# Fitting an antibody to the strands of a DUF4437 domain

An arginine stands out on this target: it projects from a strand with a second arginine close by, and the starting antibody meets it with both an acidic and a basic side chain. The target is a DUF4437 domain-containing protein from Alteromonas mediterranea, possibly just one domain of it, and the binder is an Fv.

Target sequence: MRFNKGIEGSITSSGDEFKAVVIQGSLSYIDENKSNARTLNAGSYVASSTPAKHRLRNISDDETIVYVRASSKYQVNDLVSR

Starting design: VH: EVQLVESGGGLVQPKGSLKLSCAASGFTFTDSWMNWVRQAPGKGLEWVARIDPKPALYVTYYADSVKDRFTISRDDSQSMLYLQMNNLKTEDTAMYYCVRGSLDYWGQGTSVTVSS VL: DIQMTQSPASLSASVGETVTITCRASGNIGISLAWFQQKQGKSPQLLVYNAKTLEDGVPSRFSGSGSGTQYSLKINSLQPEDFGSYYCQHSGLLSTTFGGGTKLEIK

Backbone model:
């Protein structure tokens, strides 16, 4: 997946396994079930073993590239340019 | 134990200003997004504002009813959340709650009365 | 923006009854819905998040259901401590919205 500069959105995972790895760039990440945020740099990842909504923003000056692996389908929702 | 303690409420005249504070403890405040939620007397809950933490670049979000009049801010070194309220209206009369990100912990609230 | 329509606005019931409160979203919100309980004179408390997941410490007589635009909170075998107000809630990217609330009273 590619996030242009200033793109914010959410990913809804529906399965029991979801992983996203930042290949290039940086994201801010919030799991909406938790009250904390993380910065994900290249090589960083998030994983989920239950259905969840992941809030993401490209915080780099260029595009951010993310590799996603899931045991079931996932949805990219609510993409907003800033 | 998570604690959120609001202060700074009171009686104020229309077009006045007031600054609310919330002291946070028992969690990693610097990683947490934070909200203000209000409740007018005998009415339902209304979200007011949100501020993201440092990892999410401190971005702020406001309800349309308070945009351009209210400013949410934070001091991570003191674990404090603030709400600066300017140009107050009688409609802003409410109990104001400090609320942690996922809305899982609520303070007890501080009361604001704007009388005409 | 997503609007939340909650019904009924008020409800009277007896201890031991089962009640259902509903919430309709103006657009598809998926799992992004929570339920709150507010007892008189107290702050709201989270009951259910992700539409169906009970918060820790919430009795199993509470259950959430629904998807898309239609959601329900069911309370089986009402207890005296269950009387109060209930709110549904949705968080989007730019804003957070509550339903109008349901006041649950002793019949």

Numbering runs sequentially along each chain, and binder residues are marked VH or VL. Every structure and binding outcome here is a computed prediction, with no assay behind it. Each design modifies the incumbent, the best design so far, and is compared with it.

## 1. Tyrosine in CDR-L1

What does VL p.Gly30Tyr do to the starting design?

Result: It is predicted to impair binding. VL Gly30 has no steady target contact, and the tyrosine variant yields no reliable model of the complex, so contacts cannot explain the loss. The starting design stays.

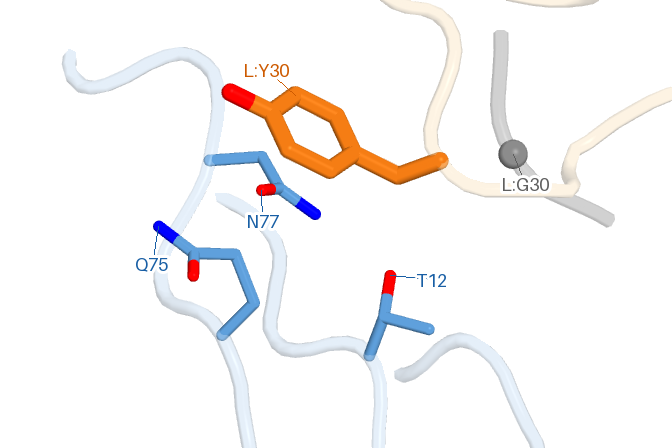
VL p.Gly30Tyr near target Thr12, Gln75 and Asn77, with the old side chain gray, the new one orange and target residues blue. The close-ups each come from a single predicted structure, whose polar contacts are dashed; the text goes by what most predictions agree on, which may be fewer bonds.

## 2. Larger side chains across three loops

How do VH p.Asp31Ile, p.Ser32Tyr and p.Gly101Arg fare with VL p.Leu93Phe?

Result: The design ranks lower and is set aside. In the incumbent, VH Asp31 and Ser32 hydrogen-bond to the backbone of target Ala37 and Ser35, respectively, while VH Gly101 grazes Ser35. VL Leu93 rests on target Glu8, Gly9, Arg55 and Asp78. Added bulk may crowd these spots, but the variant's placement is uncertain and no single substitution can be blamed.

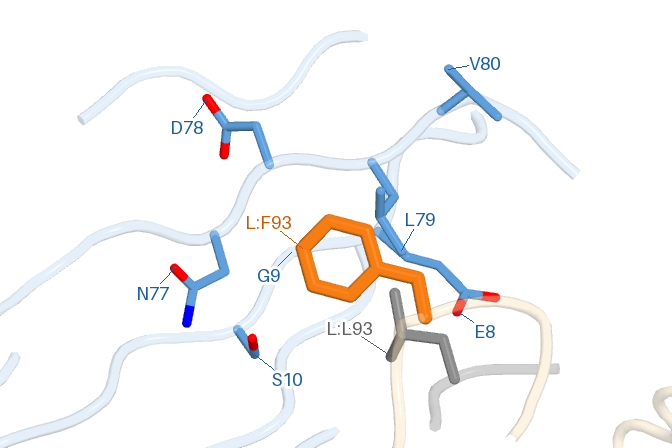
VL p.Leu93Phe with target Glu8, Gly9, Asp78 and Val80.

## 3. Glutamine in CDR-L3

Does the charged patch take to VL p.Leu93Gln?

Result: The predicted effect is negative. Glutamine could in principle hydrogen-bond where leucine only packs, yet no dependable pose emerges. Polarity alone seems insufficient, and VL Leu93 remains.

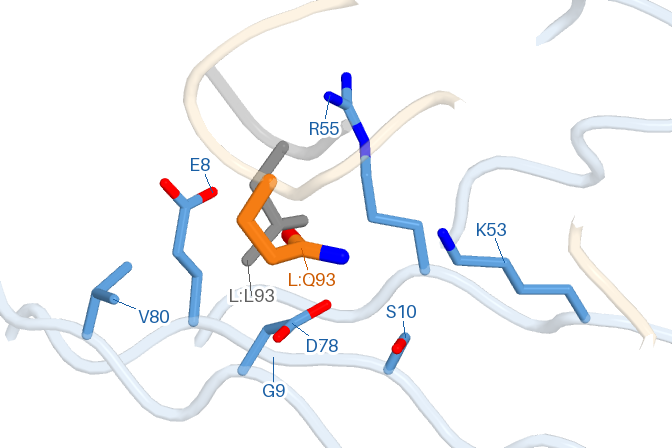
VL p.Leu93Gln with target Glu8, Gly9, Arg55 and Asp78.

## 4. CDR-H2 and CDR-L1

What follows from VH p.Ala56Tyr with VL p.Ser32Gln?

Result: A predicted loss, leaving the incumbent in place. VH Ala56 bonds through its backbone to target Arg57, and VL Ser32 lies against target Lys53. Both spots may prefer small residues, although the variant docks too uncertainly to tell.

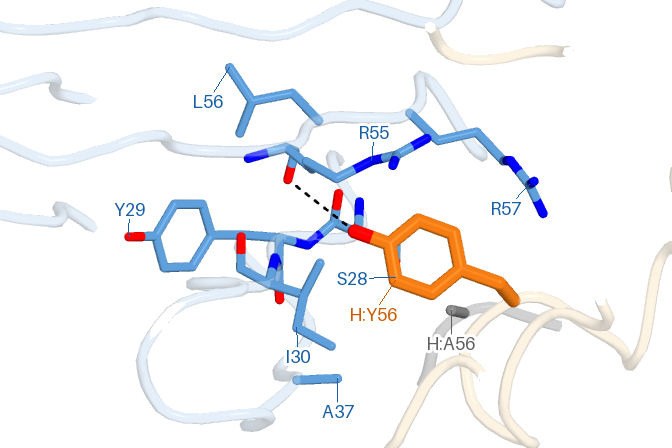
VH p.Ala56Tyr with target Ser28, Ile30, Arg55 and Arg57.

## 5. Methionine and glycine

What happens with VH p.Pro55Met and VL p.His90Gly?

Result: The pair is predicted to be deleterious and is dropped. VH Pro55 packs against target Ala37 and Arg38 and makes a backbone hydrogen bond to Thr39; VL His90 only brushes target Lys53. Losing proline or adding glycine can loosen a loop, but without a trustworthy pose that remains conjecture.

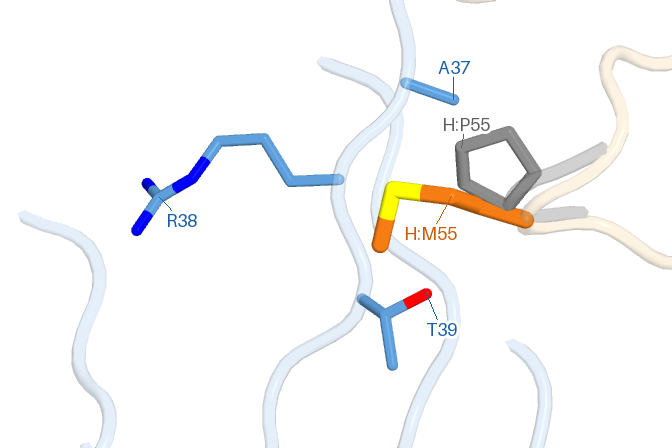
VH p.Pro55Met, laid onto the earlier design's pose, with target Ala37, Arg38 and Thr39.

## 6. Polar residues in both chains

Where does VH p.Trp33Asn lead, together with VL p.Asn50Lys, p.Ser91His and p.Leu93Thr?

Result: This design ranks lower, and the incumbent holds. It removes the VH Trp33 ring that covers target Ile30 and Ser35, and the VL Asn50 amide that bonds to target Asn33. VL Ser91 makes only glancing contact with target Glu32 and Lys53. The new complex is poorly defined, and the effects cannot be separated.

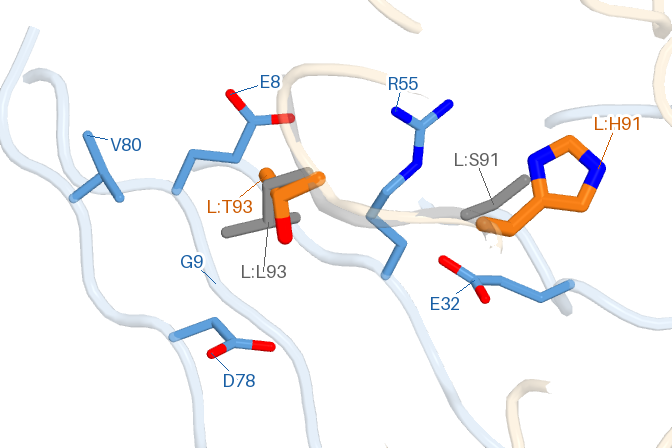
VL p.Leu93Thr and p.Ser91His, laid onto the earlier design's pose, with target Glu8, Glu32, Arg55 and Asp78.

## 7. Threonine in CDR-L3

What about VL p.Leu93Thr alone?

Result: A predicted gain, and a new incumbent. VL Thr93 retains leucine's packing on target Glu8 and Gly9, exchanges that on Arg55 and Asp78 for Val80, and hydrogen-bonds to the Asp78 backbone. VH Tyr61 also settles against target Glu8. Given the glutamine result, a short polar side chain seems to be what fits. The previous design's loss probably involves its other substitutions.

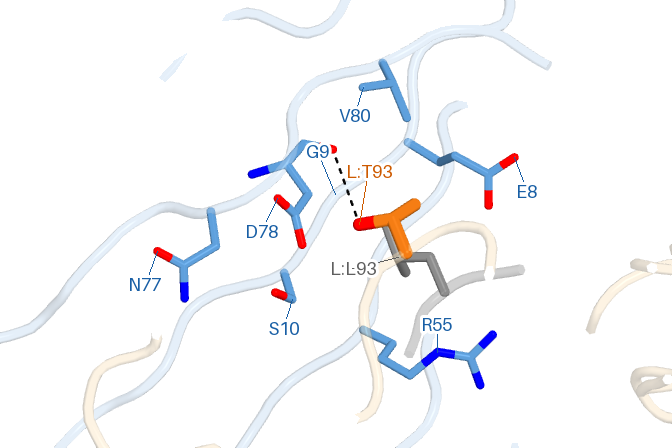
VL p.Leu93Thr with target Glu8, Gly9, Asp78 and Val80.

## 8. A methyl group in CDR-H1

Does VH p.Ser32Thr matter?

Result: It is predicted to be neutral and is not kept. Both side chains hydrogen-bond to the backbone of target Ser35, so the extra methyl appears merely tolerated.

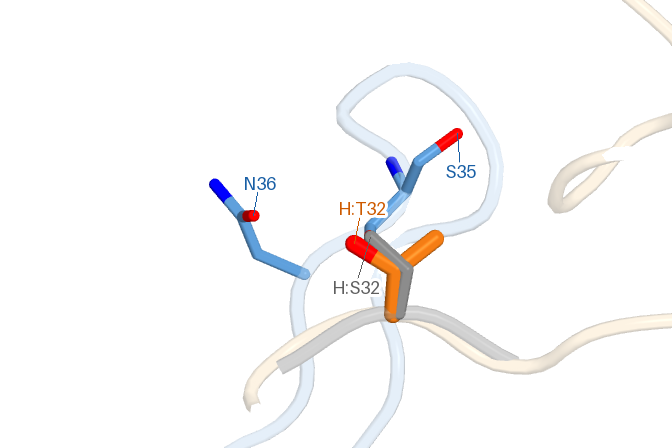
VH p.Ser32Thr with target Ser35 and Asn36.

## 9. Changes across four loops

How do VH p.Asp31Thr and p.Pro55Val combine with VL p.Ile29His and p.Asn50Leu?

Result: Predicted binding is about unchanged, so the incumbent stays. VH Thr31 adds a hydrogen bond to target Asn36, and VL His29 makes one to target Asp78. However, VH Val55 loses the backbone bond to target Thr39, while VL Leu50 swaps hydrogen bonds to target Asn33 and Pro51 for packing. Gains and losses plausibly cancel.

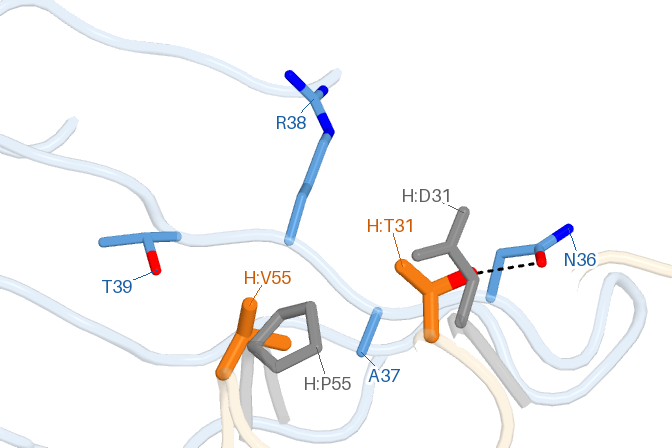
VH p.Pro55Val and p.Asp31Thr with target Asn36, Ala37, Arg38 and Thr39.

## 10. Neighbors in CDR-H1

What comes of pairing VH p.Ser32Thr with p.Trp33Tyr?

Result: The pair is predicted to improve binding, and both are carried forward. VH Tyr33 preserves tryptophan's packing on target Ile30, Glu32 and Ser35, releases Arg55, and gains a backbone-to-backbone bond with Ser35. VH Thr32 now packs on that serine instead of bonding to it. Since threonine alone is neutral, the smaller ring probably drives the gain, perhaps by letting the backbones approach.

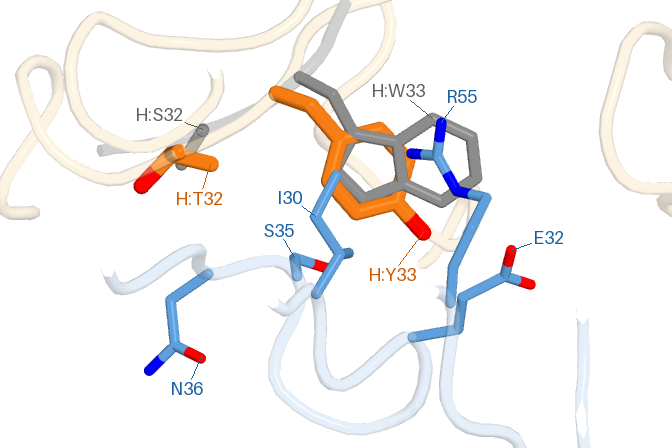
VH p.Trp33Tyr and p.Ser32Thr with target Ile30, Glu32, Ser35 and Arg55.

## 11. Returning to CDR-L1

How does VL p.Gly30Tyr behave in the present incumbent?

Result: It is predicted to be beneficial and is adopted. Where glycine just skims target Gln75, the ring lies against Gln75 and Asn77. Elsewhere, VH Asp104 gains a hydrogen bond to target Ser35, while VL Ile31 loses packing on target Thr12 and Pro51. The contrast with design 1 suggests that the intervening substitutions position the Fv to use this ring.

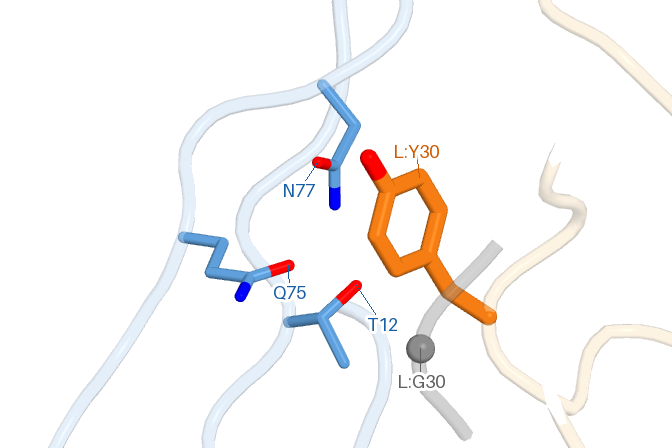
VL p.Gly30Tyr with target Thr12, Gln75 and Asn77.

## 12. Leucine in CDR-H1

What is the effect of VH p.Tyr33Leu?

Result: A large predicted loss, so tyrosine stays. Leucine still touches target Ile30 and Asn36 and keeps the backbone bond with Ser35, but no longer packs on that serine. Farther away, VH Tyr61 loses packing on target Glu8, and VL Gly92 loses its backbone bond to target Arg55. An aromatic ring here may steady the wider interface.

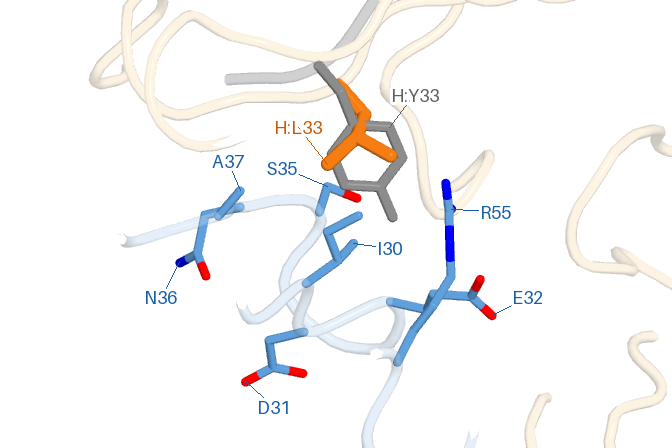
VH p.Tyr33Leu with target Ile30, Ser35 and Asn36.

## 13. CDR-H1 and CDR-L2

Where do VH p.Asp31Glu and p.Thr32Ser, with VL p.Lys52Ala and p.Glu55Lys, leave the design?

Result: It ranks higher and becomes the incumbent. VH Glu31 keeps the backbone bond with target Ala37. VH Ser32 recovers its bond to the target Ser35 backbone, and VH Arg100 packs on that serine, although VH Tyr33 loses its backbone bond there. A potentially repulsive approach of VH Arg50 to target Arg57 disappears. Neither VL position touches the target steadily before or after, and credit cannot be assigned to any one substitution.

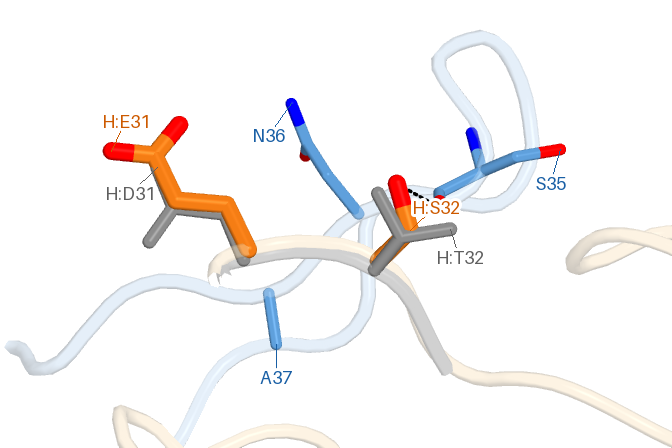
VH p.Asp31Glu and p.Thr32Ser with target Ser35, Asn36 and Ala37.

## 14. CDR-H2 and CDR-L3

What do VH p.Pro53Lys, p.Leu57Met and p.Val59Leu do alongside VL p.Ser91Glu?

Result: The predicted effect is strongly negative, and none is kept. The original VH residues pack on target Ala37, Ile59 and Arg57, respectively, and the VL Ser91 backbone bonds to target Lys53. Longer side chains may disturb this fit, but the variant has no convincing pose to inspect.

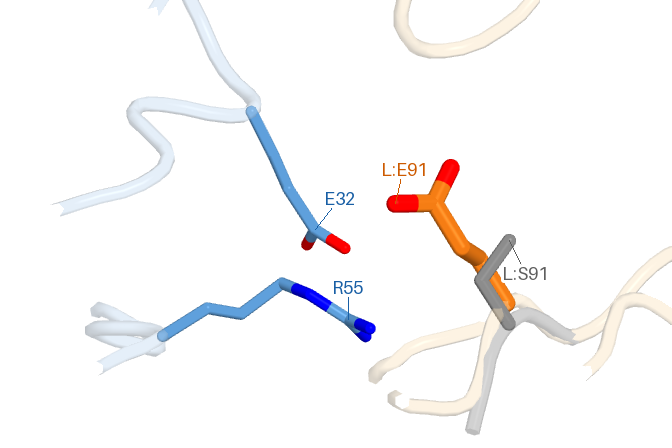
VL p.Ser91Glu, laid onto the earlier design's pose, with target Glu32 and Arg55.

## 15. Around the target's arginines

How do VH p.Pro55Asp, p.Ala56Val and p.Leu57Phe fare with VL p.Gly92Leu?

Result: The design ranks far lower, and the incumbent stands. VH Pro55, VH Ala56 and VL Gly92 bond through their backbones to target Thr39, Arg57 and Arg55, respectively, while VH Leu57 packs on target Ile59. Such close approaches may leave little room for bulk, though the variant's binding mode is unresolved.

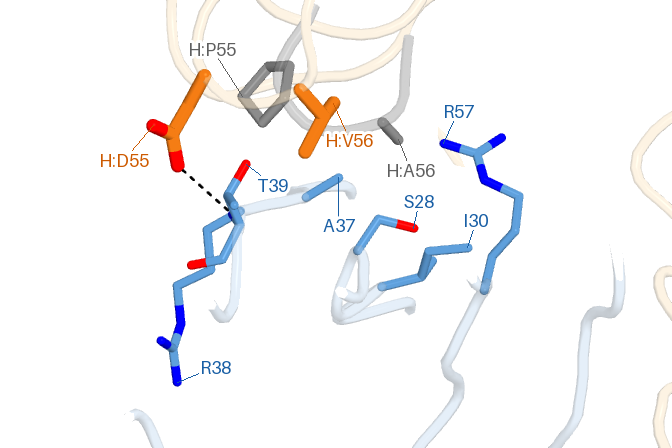
VH p.Ala56Val and p.Pro55Asp with target Ala37, Arg38, Thr39 and Arg57.

## What this target wants

Design 13 is the overall best, ranking far above the start with a confidently modelled interface. It carries VH p.Asp31Glu and p.Trp33Tyr, and VL p.Gly30Tyr, p.Lys52Ala, p.Glu55Lys and p.Leu93Thr.

Final design: VH: EVQLVESGGGLVQPKGSLKLSCAASGFTFTESYMNWVRQAPGKGLEWVARIDPKPALYVTYYADSVKDRFTISRDDSQSMLYLQMNNLKTEDTAMYYCVRGSLDYWGQGTSVTVSS VL: DIQMTQSPASLSASVGETVTITCRASGNIYISLAWFQQKQGKSPQLLVYNAATLKDGVPSRFSGSGSGTQYSLKINSLQPEDFGSYYCQHSGTLSTTFGGGTKLEIK

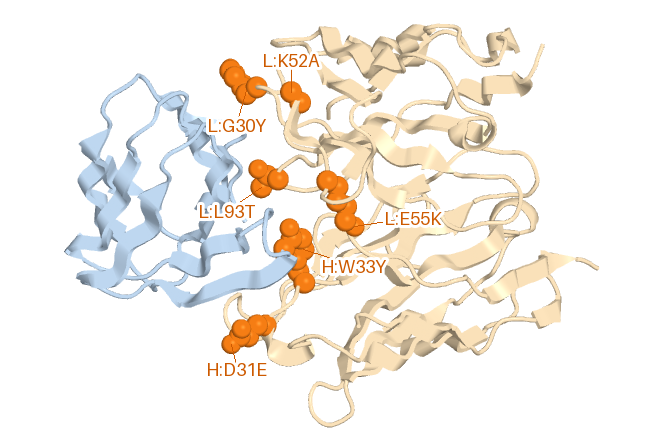
The final complex, with the target pale blue, the binder pale orange and side chains that differ from the start as orange spheres.

The predictions favor an aromatic ring, preferably tyrosine, at VH 33 over target Ile30, Ser35 and Asn36, beside a small hydroxyl residue at VH 32. They favor short, polar threonine at VL 93 among target Glu8, Asp78 and Val80. With those in place, they favor tyrosine at VL 30 against target Gln75 and Asn77.

The modelled interface also rests on the VH Asp52 salt bridge to target Arg57, hydrogen bonds from VH Tyr61 to target Glu8 and Arg57, and backbone bonds from VH 31, 55 and 56 and VL 91 and 92. The predictions argue against leucine at VH 33 and glutamine at VL 93. More tentatively, since those substitutions come only in groups, they discourage added bulk in CDR-H2 and at VL 91 and 92.